Side-chain changes in a minibinder against a bacterial glyoxalase-like domain-containing protein

Target sequence: MSRERDNRPKINMINIVIDCADAGIMADFYSKLLGWEWTHPQENGWSAITSPTGSVIAFQEVEGYEPPVWPWQPGKQGQMLHLDLCMNNLEEGVKHALECGATEASQQFFSTSRTMLDPSGHPFCIDTEDEEAEQ

Starting binder sequence: LRRLYLFYMMSLHHQGANLALQYMANGGGDMEAFLAELRRLLRNGVRAAARVARRQGASEEETARVARRLTRVADRVVREIEAVLRAQ

The predicted pose of the binder on its target:
């Protein structure tokens, strides 16, 4: 982004941090799910994985961690952020996620999307394109 | 334009699911009114995608194609939500 009026402070790095009870379990899960390298071993309640292009997802252990409530319920802490994984084949993506340690959420709506739960109970989505739309 | 399609395709699913979950959490009600509102909101999303496509330099033909693809997505999202709600 080249700007003639670029007085914005420089952002040298952006990480996404996911709260959890066990950062090792999370890094193991997501490194297998995404095929990213587990570059930062679990230490002092932290871990992180890194994509081939340098993007980082970190996992932060939180004292007294409780998973978000999903589906949403009034007065309960729900999800605030989630990952979307657009994949080529929904069935294969779901099978892969389950083998890595995910579970399926109880409420589902779509033939081209599946809501999953990671080992810490965070919802994430696996989506695929409409096959007819690709023609 | 593929990334724009993927973003809005996923956004339509998320908006649909969020609204359906709110409808269920509030005890349901007039399903026809809910589905009409859902279709209206998702159609607004398709128009937003078309505006972004034009802003990014897409041709009229490219914009129409992505809008058609997203309209099919929106229609399917509504149908699948309806099916789930009627099975509840």
């Amino acid at each position: 982004m080249s700007r003639e009026r670029d007085n914005r402070p420089k952002i040298n790095m952006i990480n996404i941090v996911i709260d959890c009870a066990d950062a090792g379990i999370m890094a193991d899960f997501y490194s297998k799910l995404l095929g990213w390298e587990w570059t930062h071993p679990q230490e002092n309640g932290w871990s992180a994985i890194t994509s081939p292009t340098g993007s980082v997802i970190a996992f932060q252990e939180v004292e007294g961690y409780e998973p978000p409530v999903w589906p949403w319920q009034p007065g309960k802490q729900g999800q605030m952020l989630h990952l979307d994984l657009c994949m080529n084949n929904l069935e294969e993506g779901v099978k892969h996620a389950l083998e890595c340690g995910a579970t399926e959420a109880s409420q589902q709506f779509f033939s081209t999307s599946r809501t999953m739960l990671d080992p810490s109970g965070h919802p994430f989505c696996i989506d695929t394109e409409d096959e007819e739309a690709e023609q | 334009l593929r990334r724009l399609y993927l973003f809005y395709m996923m956004s339509l699913h998320h908006q649909g699911a969020n609204l359906a979950l709110q409808y269920m959490a509030n005890g349901g009600g007039d399903m026809e009114a809910f589905l009409a509102e859902l279709r209206r909101l998702l159609r607004n999303g398709v128009r937003a995608a078309a505006r972004v496509a034009r802003r990014q330099g897409a041709s009229e033909e490219e914009t129409a194609r992505v809008a058609r693809r997203l309209t099919r997505v929106a229609d399917r999202v509504v149908r699948e939500i309806e099916a789930v709600l009627r099975a509840q």

All structures and binding effects described here are computed predictions, not experimental observations.

Round 1. With L21→F and E80→L, the binder's affinity probably sinks far below that of the starting design, which remains the running best. In helix 1, F21 keeps the leucine's contacts with target W70, P71 and F109 and adds Q107. In helix 3, L80 still touches target F110 but cannot make the glutamate's hydrogen bonds to the backbone and side chain of S111. That loss is the likelier cause, although the changes are not separated.

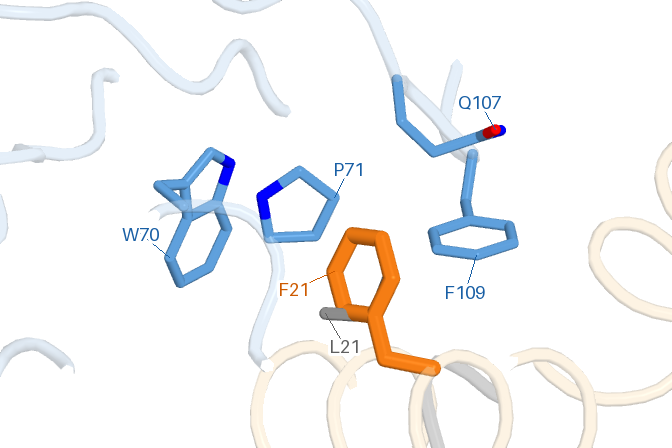
Binder L21→F beside target W70, P71, Q107 and F109, with the old side chain gray, the new one orange and target residues blue. Only one of the repeated predictions is pictured each time, with dashes for its possible hydrogen bonds; the text goes by what most predictions agree on, which may be fewer bonds.

Round 2. The binder carrying H13→K is predicted to outperform the running best, and replaces it. The histidine, in helix 1, lies against target F110 and hydrogen bonds to T112. Lysine keeps both interactions, adds hydrogen bonds to the backbone of T112 and T128, and forms a salt bridge with D127. Its long, flexible chain seems to deliver a positive charge to a cluster of oxygen atoms that histidine cannot fully engage.

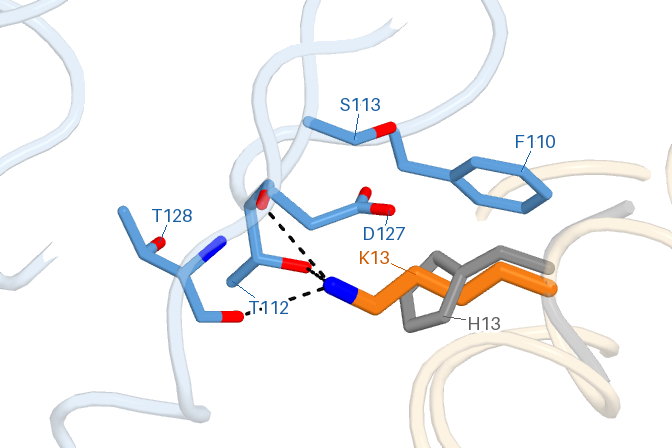
Binder H13→K with target F110, T112, S113, D127 and T128.

Round 3. In silico, E80→K with Q88→E should lower affinity, and neither is kept. K80 stays against target F110 but loses the hydrogen bonds to S111, plausibly because lysine can donate such bonds but cannot accept them. Binder Q88, at the chain's end, only grazes target Q107, and E88 has no lasting contact. Position 80 is therefore the stronger suspect.

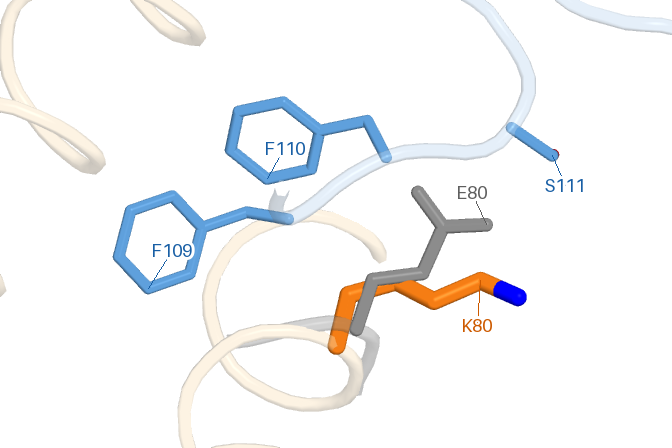
Binder E80→K with target F109, F110 and S111.

Round 4. Together, Q22→R and R72→F boost predicted affinity, and both enter the running best. Neither original residue engages the target consistently. R22, in helix 1, now rests against target W72, as does binder A25, while F72, in helix 3, lies along target D130, E132 and A133. Arginine stacks well on aromatic rings and phenylalanine offers a broad face, so the added contact area may explain the gain, but neither change can be credited alone.

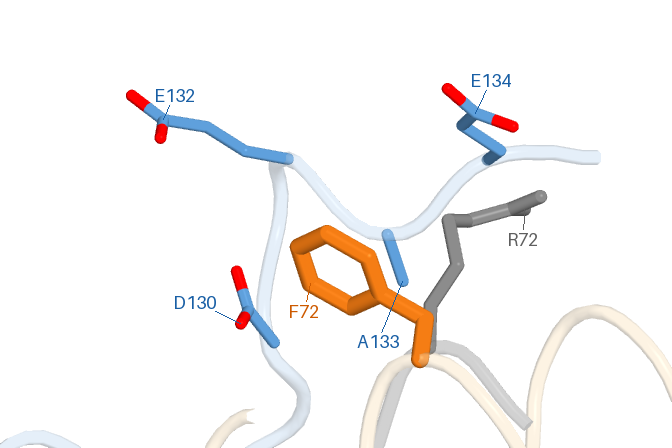
Binder R72→F with target D130, E132, A133 and E134.

Round 5. For E80→Q, the computed standing is about level with the running best, so E80 stays. Glutamine preserves the contact with target F110 and the hydrogen bonds to the backbone and side chain of S111. It resembles glutamate in shape and accepts hydrogen bonds without being charged, which suggests that this site depends on hydrogen bonding more than on negative charge.

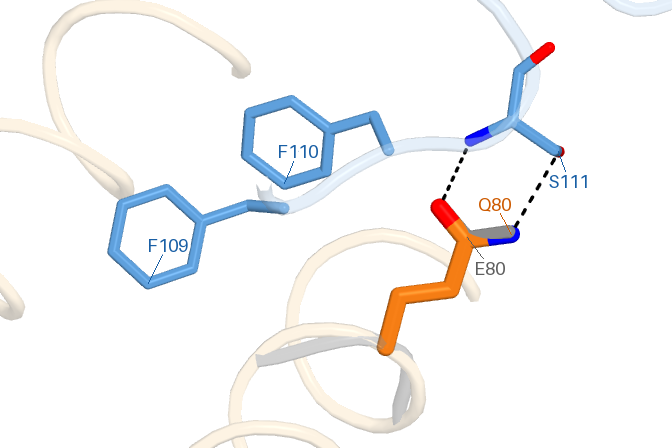
Binder E80→Q with target F109, F110 and S111.

Round 6. On the modelled evidence, H14→D is a gain for binding and joins the running best. The histidine, in helix 1, contacts target H82, D84 and C125 and hydrogen bonds to D84. Aspartate instead hydrogen bonds to H82, and neighboring binder K13 gains contact with target S113. These interactions may help, but D14 also sits close to the like charge of target D84, so the contacts do not fully explain the result.

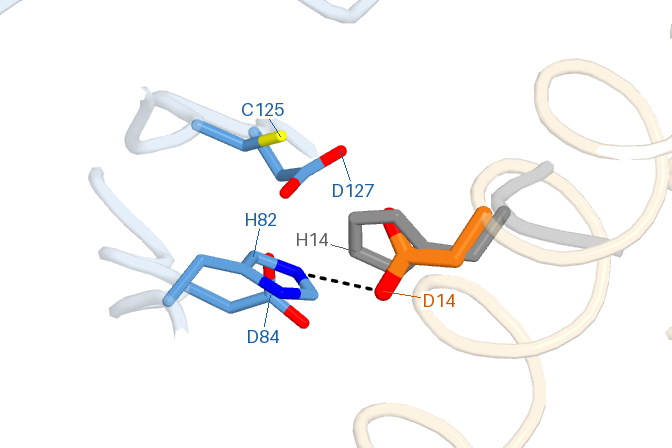
Binder H14→D with target H82, D84, C125 and D127.

Round 7. The Y5→H variant's affinity probably stays level with the running best, and Y5 is retained. The tyrosine, early in helix 1, leans on target E129, which the smaller histidine hardly reaches. This contact appears to contribute little.

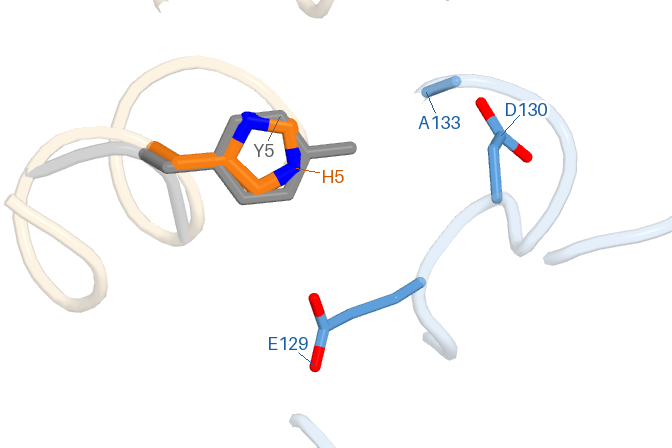
Binder Y5→H with target E129, D130 and A133.

Round 8. The binder carrying D14→E and V77→T is expected to underperform the running best and is set aside. E14 keeps the hydrogen bond to target H82, but its longer chain brings the negative charge near D127 as well as D84. Binder K13 loses its contact with target S113 and its bond to the T128 backbone, and binder R69 loses a salt bridge with target E129. T77, in helix 3, touches target F110 as valine does, though it is more polar. Added repulsion is a plausible cause, but the threonine may share responsibility.

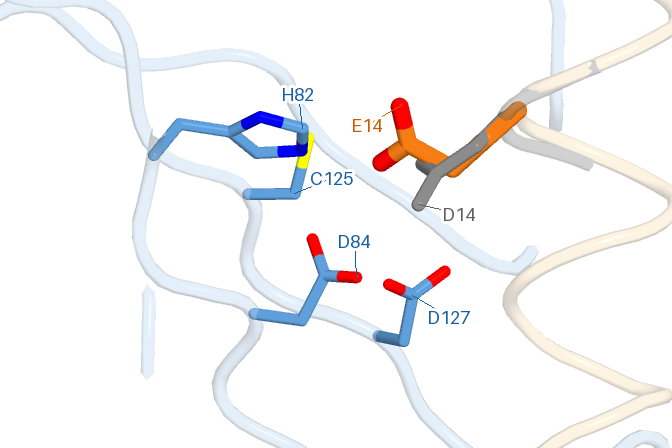
Binder D14→E with target H82, D84, C125 and D127.

Round 9. K13→L with A25→F should lower computed affinity, leaving the running best unchanged. L13 contacts target F110, S113 and D127, but a hydrocarbon side chain cannot supply the hydrogen bonds to T112 and T128 or the salt bridge with D127. In helix 1, F25 meets target W72 as the alanine does and finds no new partner. The missing lysine interactions offer the simplest explanation.

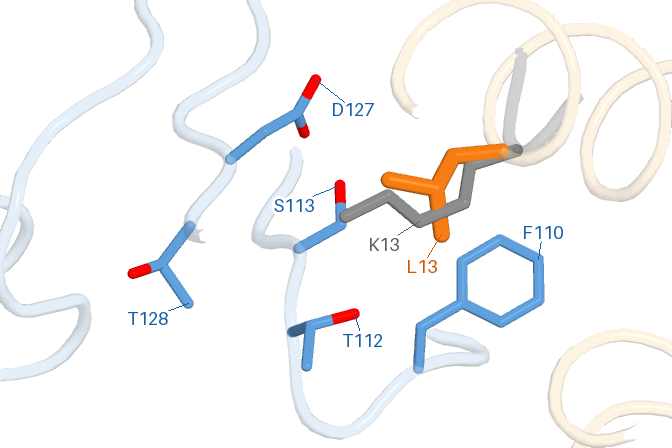
Binder K13→L with target F110, T112, S113, D127 and T128.

Round 10. The pair F72→V and E80→I severely compromises predicted affinity and is not carried forward. V72 keeps only target A133 among the phenylalanine's partners, and I80 touches F110 without hydrogen bonding to S111. Binder M9, A17 and M24 also lose contact with target T128, F110 and Q107, respectively. Either change could contribute, but the result echoes round 1, which also makes position 80 nonpolar.

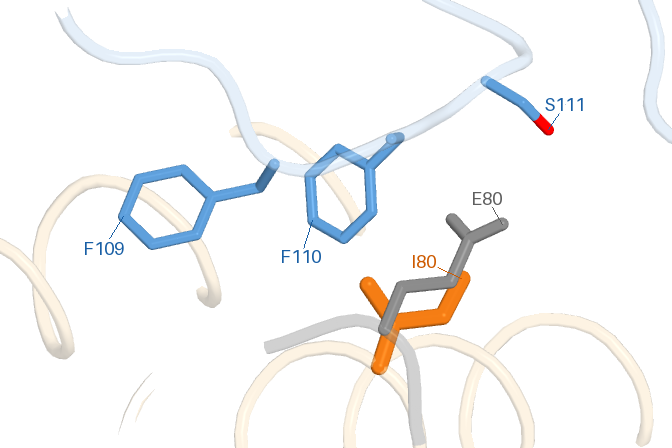
Binder E80→I with target F109, F110 and S111.

Round 11. For E80→F, the modelled standing is far below the running best, so the glutamate remains. The ring contacts target F110 and S111 but cannot hydrogen bond to the serine. Nearby, binder R76 loses its own hydrogen bond to S111 and its packing against target D130. Because this change is made alone, it is the clearest indication that hydrophobic bulk cannot replace polar bonding at position 80.

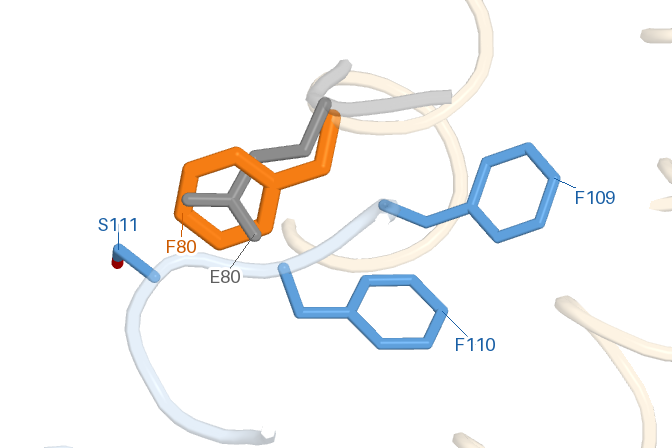
Binder E80→F with target F109, F110 and S111.

Round 12. By prediction, L6→D is a loss for binding and is dropped. The leucine, in helix 1, fits against target C86 and E129, whereas aspartate only brushes C86. A short, charged side chain presumably gives up useful packing, and its charge is poorly suited to an already acidic surface.

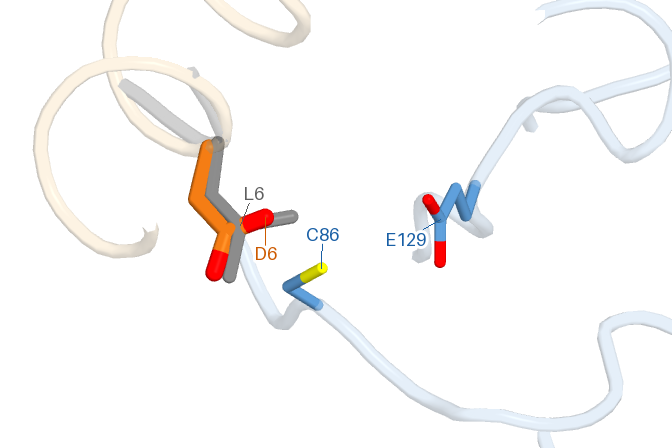
Binder L6→D with target C86 and E129.

Round 13. The F72→H variant's affinity probably matches that of the running best, which keeps F72. Histidine makes only faint contact with target D130 and no longer lies along E132 and A133. The phenylalanine's packing thus seems dispensable, which cautions against attributing the gain in round 4 to that packing alone.

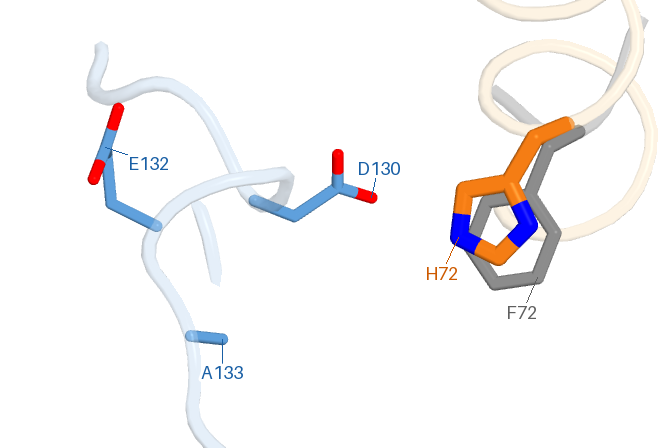
Binder F72→H with target D130, E132 and A133.

Round 14. The binder carrying L21→V is predicted to bind about as well as the running best, and L21 stays. Valine loses target Q107 but still reaches W70, P71 and F109. A smaller aliphatic side chain apparently suffices for this hydrophobic patch.

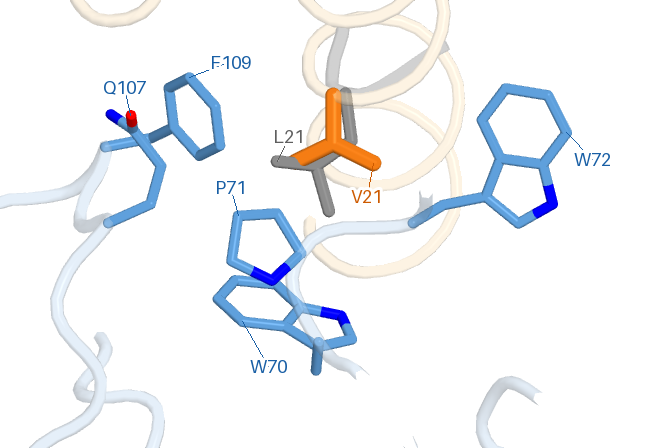
Binder L21→V with target W70, P71, W72, Q107 and F109.

Round 15. In silico, V77→L should not appreciably alter affinity, and it is not adopted. Both residues rest against target F110, while the packing of binder K13 shifts from target S113 to T112. The aromatic ring seems equally well served by either aliphatic partner.

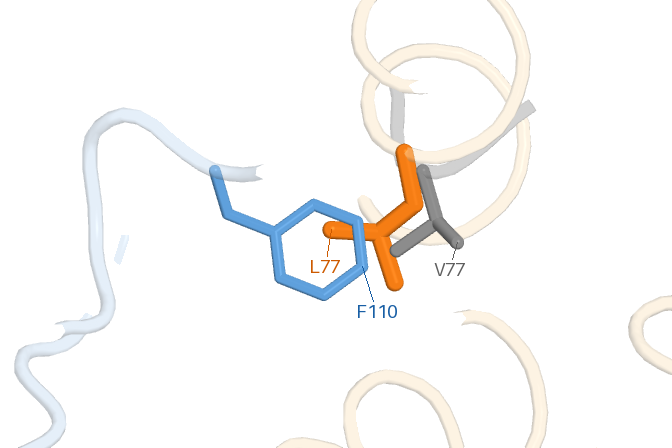
Binder V77→L with target F110.

Round 16. The R2→Q change spares predicted affinity without improving it, so R2 is retained. At the start of helix 1, the salt bridge with target E129 becomes a hydrogen bond to the same residue. A neutral polar contact appears to be enough here.

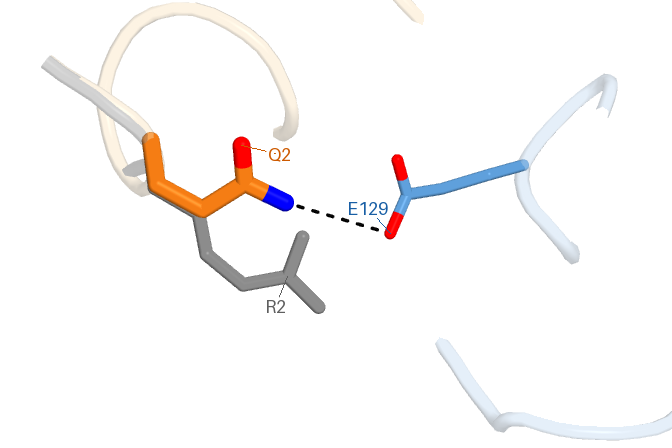
Binder R2→Q with target E129.

Round 17. For K13→L with R69→Y, the computed standing is below the running best, and both are discarded. L13 touches target F110 and S113 but again lacks the lysine's hydrogen bonds and salt bridge. In helix 3, Y69 trades a salt bridge with target E129 for contact with A133, and binder R76 loses its bond to target S111. The agreement with round 9 points toward K13→L, although it is never tested alone.

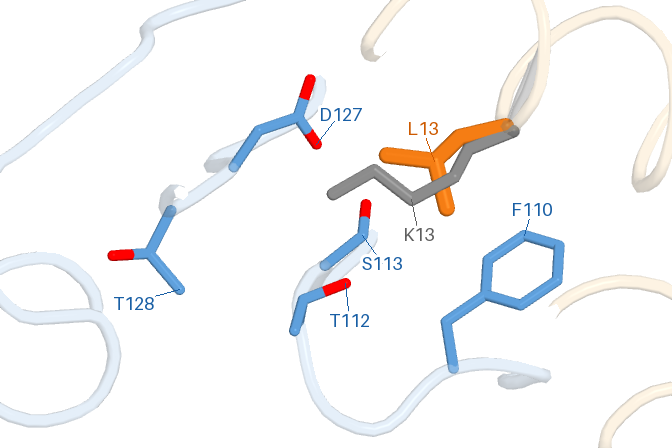
Binder K13→L with target F110, T112, S113, D127 and T128.

The best design overall comes from round 6 and carries H13→K, H14→D, Q22→R and R72→F. It is predicted to bind far better than the starting design, and its interface is modelled with confidence.

Final binder sequence: LRRLYLFYMMSLKDQGANLALRYMANGGGDMEAFLAELRRLLRNGVRAAARVARRQGASEEETARVARRLTFVADRVVREIEAVLRAQ

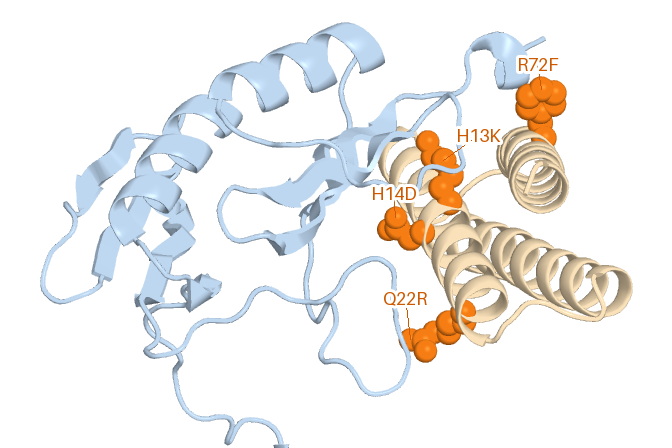
The final complex, with the target pale blue, the binder pale orange and the side chains that differ from the start as orange spheres.

Against this target, the predictions favor precise polar contacts beside a hydrophobic patch. Binder position 13 is best served by lysine, which reaches target D127, T112 and the T128 backbone. Position 80 calls for glutamate or glutamine to hydrogen bond with target S111. Position 14 favors aspartate over histidine, bonding to target H82 despite the nearby D84, and position 6 favors leucine against target C86.

The hydrophobic contact comes from binder A17, A20, L21, M24, V77, I81 and V84, which gather around target F109 and F110, with L21 extending to W70 and P71. Of these, only positions 21 and 77 are varied, and each tolerates valine or leucine. Binder R22 and F72 are favored as a pair, though histidine does about as well at 72. Positions 2 and 5, facing target E129, accept glutamine and histidine, respectively.

The predictions argue most strongly against a nonpolar residue at binder position 80, and also against aspartate at 6. Lysine at 80, leucine at 13 and glutamate at 14 look unfavorable too, with the caveat that each appears only alongside another change.